Shaping a nanobody against a Haloferax Tat pathway signal protein

A tryptophan sits on a strand of this Haloferax Tat pathway signal protein, offering a broad aromatic face amid acidic side chains and arginine-bearing loops. That surface is the site for our nanobody. Every structure here, and every gain, loss or neutral effect, is a computational estimate rather than a measurement.

Target sequence: MNRRHFLASTGAIATTAIAGCSALSNFGKKLNVTIINRDQERRFVWLELLRKNADELDEATVFDGEIQIPAASDTEASVVKRDDIAESRPYVVRIDILNVRRRIAPYHFYPDCVGEDGPEERLYIDISTADDGRTHVDFNQNGC

Starting nanobody: EVQLVESGGGLVQAGGSLRLSCVASGITSGLDFMAWYRQPPGNERDWVATIKGRRTPYADSVKGRFTVSRDNAKNTLYLQMNSLEPEDTATYYCWDNDREIWGQGTLVTVSS

Backbone model:
């Protein structure tokens, strides 16, 4: 196995500071996202991943887009995965949910599965609605 | 009160082009966070494209074919649709995220 070939992959040109200046100490590791919808209503989630050290908001954006999550059934939450969504780096994570007016506080993501041999990071975004009708978003990261 | 009115839909052959407009009335500030959605016949509404600040992300199915833009002097959001396919047949809606309002929709039919 030749690890240098894997480090030379691939599609993540959008993080040119990493590709241009340093050995990829993350070894090309990616951030994966799992969205969990516990509501019996289809959700449209606007997701942003913003680098913490960029000078301009446009330059900070590593990912932005809409992710649709089917309604939960009576017995199971609905789950959607977006693997390899970004390089494994610190981000500010912002969420807007269509037709949900409540402001959702940004989540400050820091990779905690560091090292060549550790697992890739997975951010969990868990959507539920409380008894009072307010929609909540909980953020979690996988264990290493 | 703020209203969004879409126009520009119609019947077009596959490979053709259309430009949709969404005119916002009753606003006193710009169109900062706007989106296009579409609802194919018999299906649920799907996201097409967003404009937020200077960023314009697109659904994968329309990347390279569709371009969203805005003219704040006219309070108008545009969707330029090129290389249309029958799968693009839908009612297209504009959405103002900050004001949480929908337009009435404009029907696009792409014939093979």
């Amino acid at each position: 196995m030749n690890r240098r070939h894997f480090l030379a992959s691939t599609g993540a040109i959008a993080t040119t500071a990493i590709a241009g200046c340093s050995a990829l100490s993350n070894f090309g590791k990616k951030l994966n996202v799992t969205i969990i919808n516990r509501d019996q209503e289809r959700r449209f989630v606007w997701l942003e991943l913003l680098r913490k050290n960029a000078d301009e908001l446009d330059e900070a954006t590593v990912f932005d887009g809409e992710i649709q999550i089917p309604a939960a059934s009576d017995t199971e939450a609905s789950v959607v995965k977006r693997d390899d969504i970004a390089e494994s780096r610190p981000y500010v994570v912002r969420i807007d949910i269509l037709n949900v007016r409540r402001r959702i506080a940004p989540y400050h993501f820091y990779p905690d599965c560091v090292g060549e041999d550790g697992p890739e990071e997975r951010l969990y975004i868990d959507i539920s609605t409380a008894d009072d009708g307010r929609t909540h978003v909980d953020f979690n990261q996988n264990g290493c | 009160e703020v209203q969004l009115v879409e126009s520009g839909g119609g019947l077009v052959q596959a490979g053709g082009s259309l430009r949709l407009s969404c005119v916002a009335s009753g606003i006193t500030s710009g169109l900062d966070f706007m989106a296009w959605y579409r609802q194919p016949p018999g299906n649920e509404r799907d996201w097409v494209a967003t404009i937020k600040g200077r960023r314009t992300p697109y659904a994968d199915s329309v990347k390279g074919r569709f371009t969203v833009s805005r003219d704040n002097a006219k309070n108008t959001l545009y969707l330029q649709m090129n290389s249309l396919e029958p799968e693009d047949t839908a009612t297209y809606y504009c959405w103002d995220n900050d004001r949480e309002i929908w337009g009435q929709g404009t029907l696009v039919t792409v014939s093979s």

Residues are numbered sequentially along each chain, not by an antibody scheme, and all changes are in the binder. At the start, binder Phe33 in CDR1 and Thr50 and Pro57 in CDR2 surround that tryptophan, target Trp46. CDR3 reaches target Leu98 and Arg101, while the framework meets target Arg42, Phe44, Glu66 and Leu98.

1. What does p.Asn97Trp/p.Glu100Lys do in CDR3? Result: it is predicted to stabilize the complex greatly and becomes the current lead. Binder Asn97 only grazes target Asp96, whereas tryptophan lies against target Trp46, Asp96, Ile97 and Leu98. Binder Lys100 trades glutamate's salt bridge to target Arg101 for one to Asp96, adding hydrogen bonds with Val100 and Arg101. Extra buried surface and the new charge pairing may both help, but their shares cannot be separated.

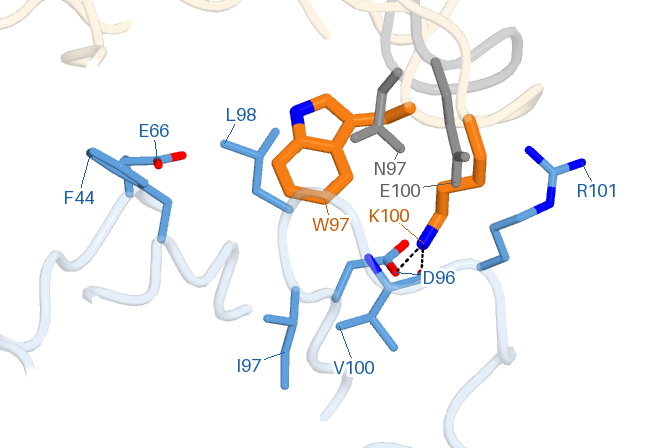
The p.Asn97Trp/p.Glu100Lys changes, old side chains gray and new ones orange, with target residues including Asp96, Leu98 and Arg101 in blue. Here and below, any dashes link polar atoms that lie close in one sampled model; some don't hold up in repeat predictions, and the text doesn't count them.

2. How does p.Lys52Asn/p.Lys100Phe fare? Result: predicted binding is about the same, and the current lead stays. In CDR2, binder Asn52 replaces a salt bridge to target Glu48 with hydrogen bonds to Glu48 and Arg3. Binder Phe100 gives up the bridge to target Asp96 but rests along Arg101, Arg102 and Arg103. The new contacts plausibly offset the lost ones.

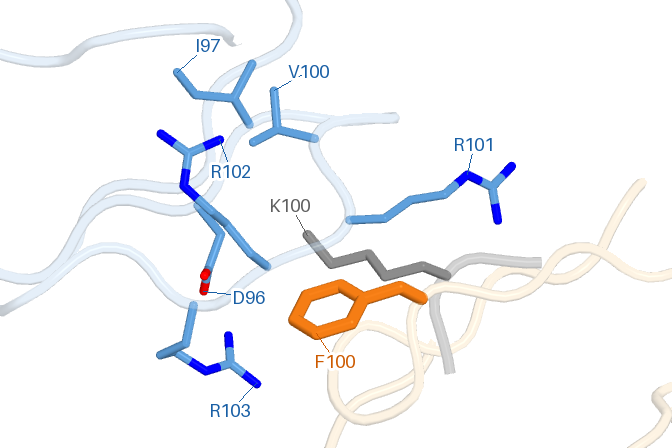
The p.Lys100Phe change beside target Asp96, Arg101, Arg102 and Arg103.

3. What happens with p.Phe33Arg in CDR1? Result: the variant is predicted to bind more weakly and is dropped. Arginine still touches target Trp46 and adds a salt bridge to Asp96, while binder Pro57 loses contact with that tryptophan. Taking a charge out of water here may cost more than the bridge repays.

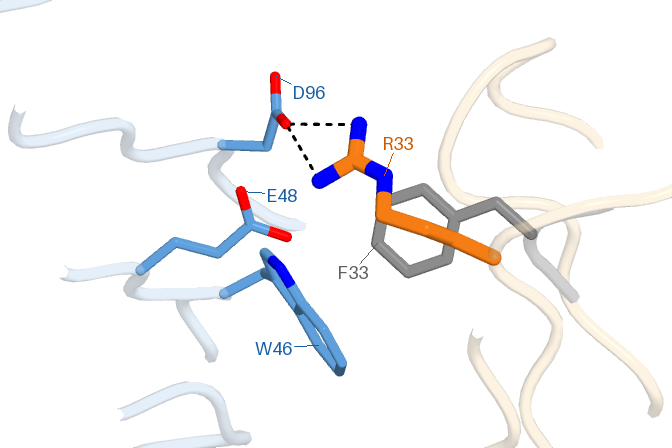
The p.Phe33Arg change with target Trp46, Glu48 and Asp96.

4. What is the effect of p.Arg54Thr in CDR2? Result: predicted stability is essentially unchanged, so the current lead keeps its arginine. Either side chain only brushes target Asp58, which suggests that this position contributes little.

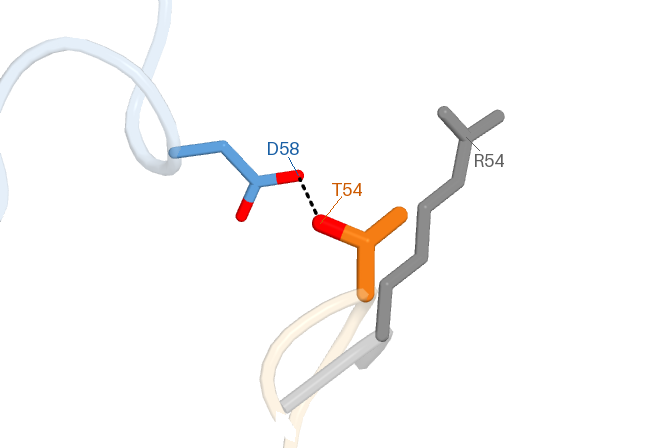
The p.Arg54Thr change near target Asp58.

5. What follows from p.Thr50Pro/p.Lys100Met? Result: the pair is predicted to destabilize the complex severely and is discarded. Binder Met100 leans on target Val100 and Arg101 without lysine's salt bridge or hydrogen bonds. Binder Pro50 still meets target Trp46, but binder Trp97 no longer does. Lost polar contacts, backbone strain from proline, or both could be responsible.

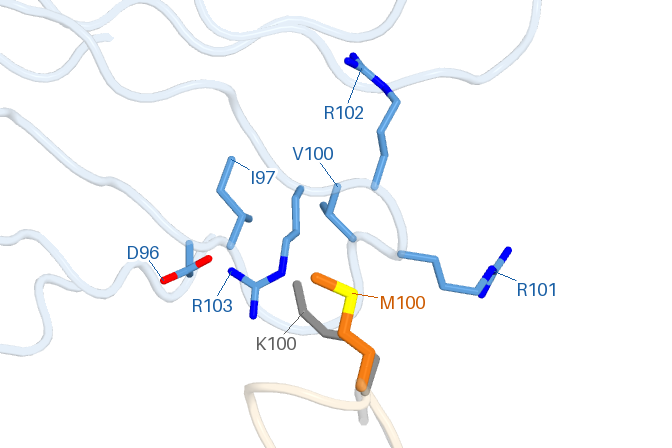
The p.Lys100Met change with target Asp96, Val100 and Arg101.

6. How does p.Phe33Tyr/p.Pro57Leu compare? Result: it is predicted to bind more weakly than the current lead, which stands. Both new residues keep contact with target Trp46; the tyrosine adds a hydrogen bond to target Asp96, and the leucine reaches target Asp64. However, binder Lys52 and Trp97 slip off target Trp46, and that loss may outweigh the additions.

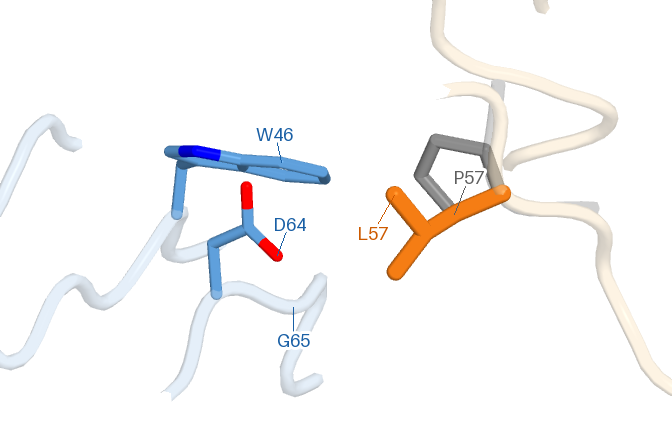
The p.Pro57Leu change with target Trp46, Asp64 and Gly65.

7. What does p.Trp95His/p.Trp97Asp bring to CDR3? Result: it is predicted to destabilize the complex greatly and is not kept. Binder His95 still rests on target Leu98, but Asp97 gives up tryptophan's broad footprint and only skims target Asp96. Lost packing and neighbouring negative charges are likely causes, though the smaller ring at binder position 95 may contribute.

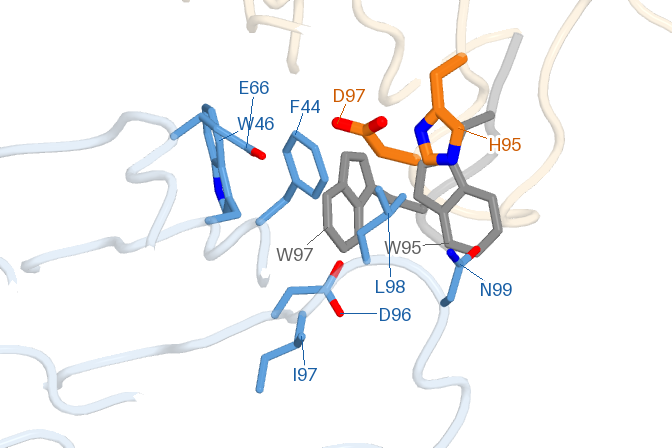
The p.Trp95His/p.Trp97Asp changes with target Trp46, Asp96, Ile97 and Leu98.

8. What about p.Asp98Trp in the same loop? Result: this variant is predicted to bind more weakly, so aspartate stays. The backbone of binder Asp98 hydrogen-bonds to target Arg103, whereas tryptophan lies against that arginine without the bond. Aromatic rings often pair well with arginine, but here the exchange appears unfavorable.

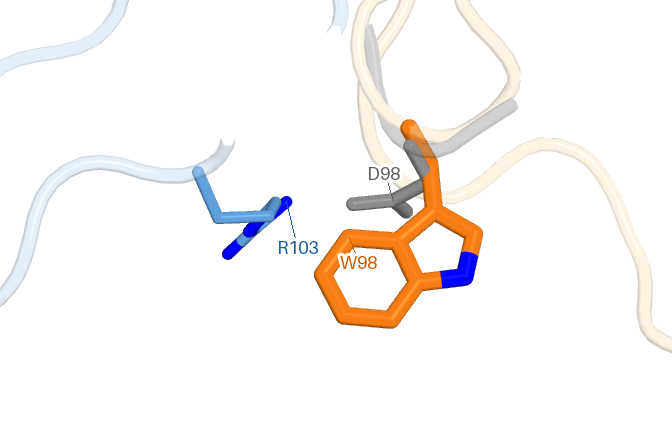
The p.Asp98Trp change beside target Arg103.

9. How does p.Pro57Tyr fare in CDR2? Result: it is predicted to bind more tightly and becomes the current lead. Proline touches only target Trp46. Tyrosine keeps that contact and extends to target Asp64, both resting on it and hydrogen-bonding to it. A ring with a polar group seems well suited to a spot between an aromatic residue and an acid.

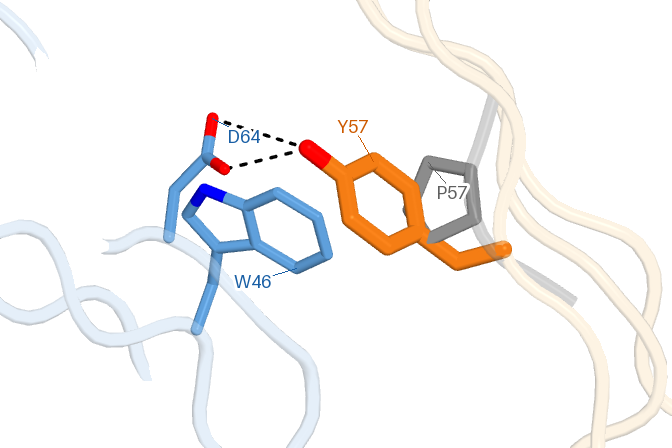
The p.Pro57Tyr change with target Trp46 and Asp64.

10. What comes of p.Phe33Leu/p.Tyr57His? Result: the pair is predicted to stabilize the complex, and both changes join the current lead. Binder Leu33 preserves a nonpolar contact with target Trp46. Binder His57 retains tyrosine's contacts and adds a hydrogen bond to the backbone of target Asp64. The framework also gains contacts with target Glu66 and Arg42. The whole nanobody may sit more snugly, although neither change can be credited alone.

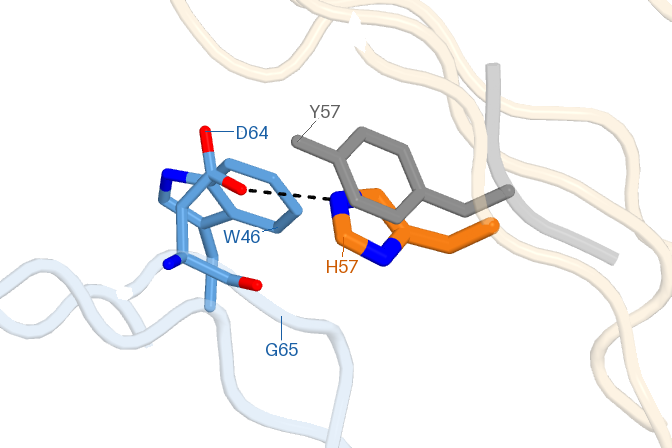
The p.Tyr57His change with target Trp46, Asp64 and Gly65.

11. What does p.Leu33Lys/p.Arg55Gln do? Result: it is predicted to bind far more weakly and is set aside. Binder Lys33 stays on target Trp46 and forms salt bridges with Glu48 and Asp96. Binder Gln55, though, finds no lasting partner, where arginine holds target Thr61 and Asp64. Losing that anchor and burying a charge could each be costly.

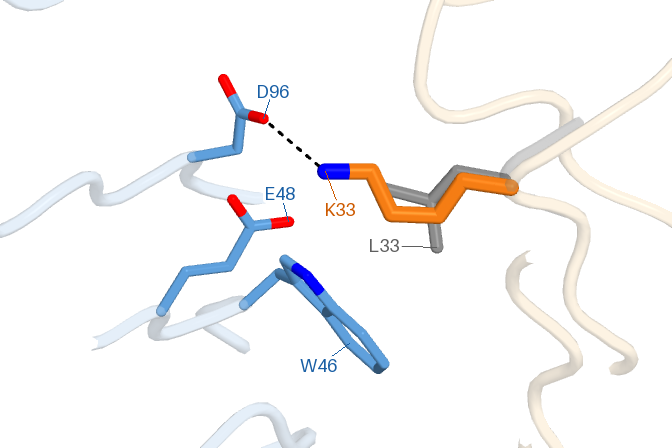
The p.Leu33Lys change with target Trp46, Glu48 and Asp96.

12. What happens with p.Lys52Ile/p.Trp97Asn? Result: the pair is predicted to destabilize the complex sharply and is dropped. In the current lead, binder Lys52 touches target Trp46 and pairs with Glu48, while binder Trp97 spans several strands and hydrogen-bonds to target Glu66. The variant cannot be placed reliably on the target, so blaming the loss of these contacts is only an inference.

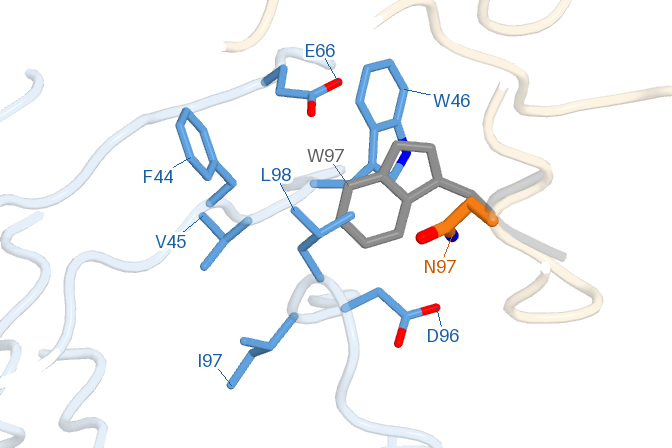
The p.Trp97Asn change, overlaid on the current lead's pose, with target Trp46, Glu66, Asp96 and Leu98.

13. How does p.Thr50Ser/p.Arg99Leu compare? Result: predicted binding holds roughly level, and neither change is adopted. Binder Ser50 keeps threonine's hydrogen bond to target Glu66 but not its contact with Trp46. Binder Arg99 hardly reaches target Arg101, and leucine makes no persistent contact. Both lost contacts appear dispensable.

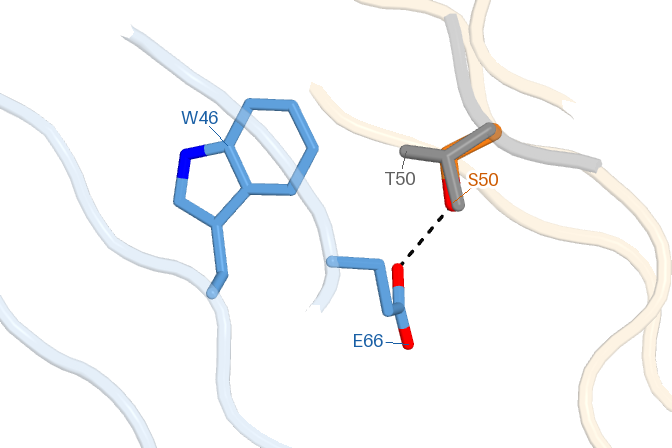
The p.Thr50Ser change with target Trp46 and Glu66.

14. What does p.Thr50Pro do alone? Result: it is predicted to destabilize the complex greatly, so threonine stays. Proline still touches target Trp46, but neither it nor binder Trp97 now hydrogen-bonds to target Glu66. Proline lacks a hydroxyl and restricts the backbone, and local distortion would fit the disturbance of binder Trp97 both here and in variant 5.

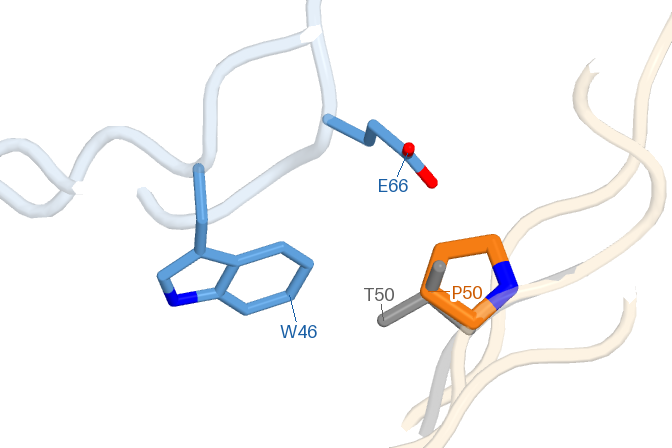
The p.Thr50Pro change with target Trp46 and Glu66.

15. What is the effect of p.Arg55His/p.Lys100Asp? Result: the variant is predicted to bind much more weakly and is not kept. Binder Arg55 and Lys100 pair with target Asp64 and Asp96, respectively. Histidine is shorter and mostly neutral, and aspartate would bring a like charge toward an acid. That offers a plausible explanation, but no dependable bound structure emerges to support it.

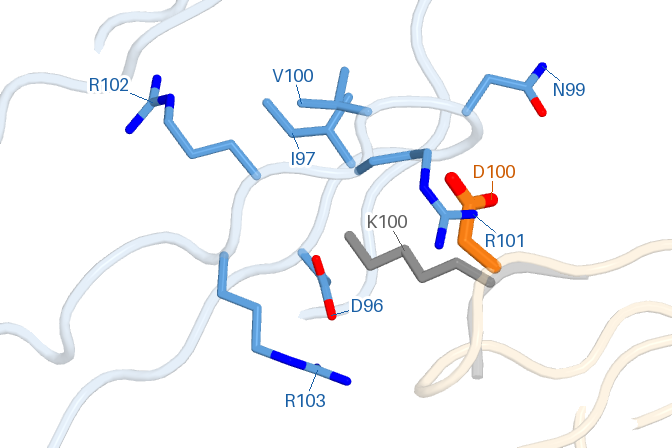
The p.Lys100Asp change, overlaid on the current lead's pose, with target Asp96, Val100 and Arg101.

The best design overall is variant 10, which differs from the start by p.Phe33Leu/p.Pro57His/p.Asn97Trp/p.Glu100Lys. It is predicted to bind far more tightly than the starting nanobody, and its interface is modelled with confidence.

Final nanobody: EVQLVESGGGLVQAGGSLRLSCVASGITSGLDLMAWYRQPPGNERDWVATIKGRRTHYADSVKGRFTVSRDNAKNTLYLQMNSLEPEDTATYYCWDWDRKIWGQGTLVTVSS

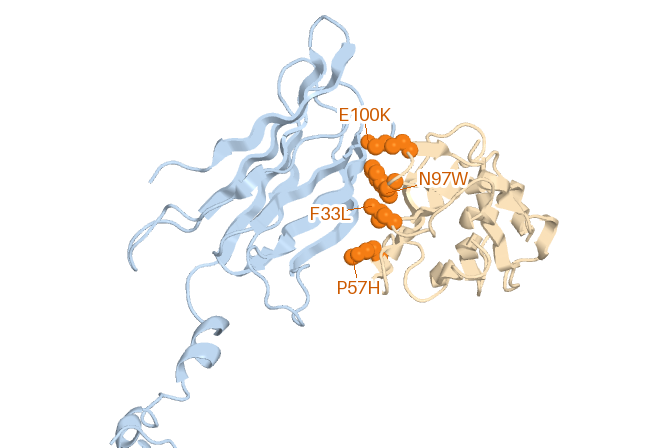
The whole final complex, target pale blue and binder pale orange, with side chains that differ from the start as orange spheres.

So what does this target want? The predictions favor close packing around its Trp46 and Leu98, with polar partners for the surrounding acids. On the binder, that means a large aromatic such as Trp97 across the strands, a nonpolar residue at 33, and a hydrogen-bonding ring, histidine or tyrosine, at 57 facing target Asp64. Binder position 50 suits a small hydroxyl side chain directed at target Glu66.

The favored design also pairs binder Lys52, Arg55 and Lys100 with target Glu48, Asp64 and Asp96, although asparagine at 52 together with phenylalanine at 100 does about as well. Its framework holds target Arg42, Phe44 and Glu66, while binder positions 54 and 99 appear tolerant.

The predictions argue against proline at binder position 50, a positive charge at 33 and tryptophan at 98. From paired changes only, they also disfavor a small polar residue at 97, losing Arg55, and methionine or aspartate at 100. An added salt bridge is not enough to ensure tighter predicted binding at this site.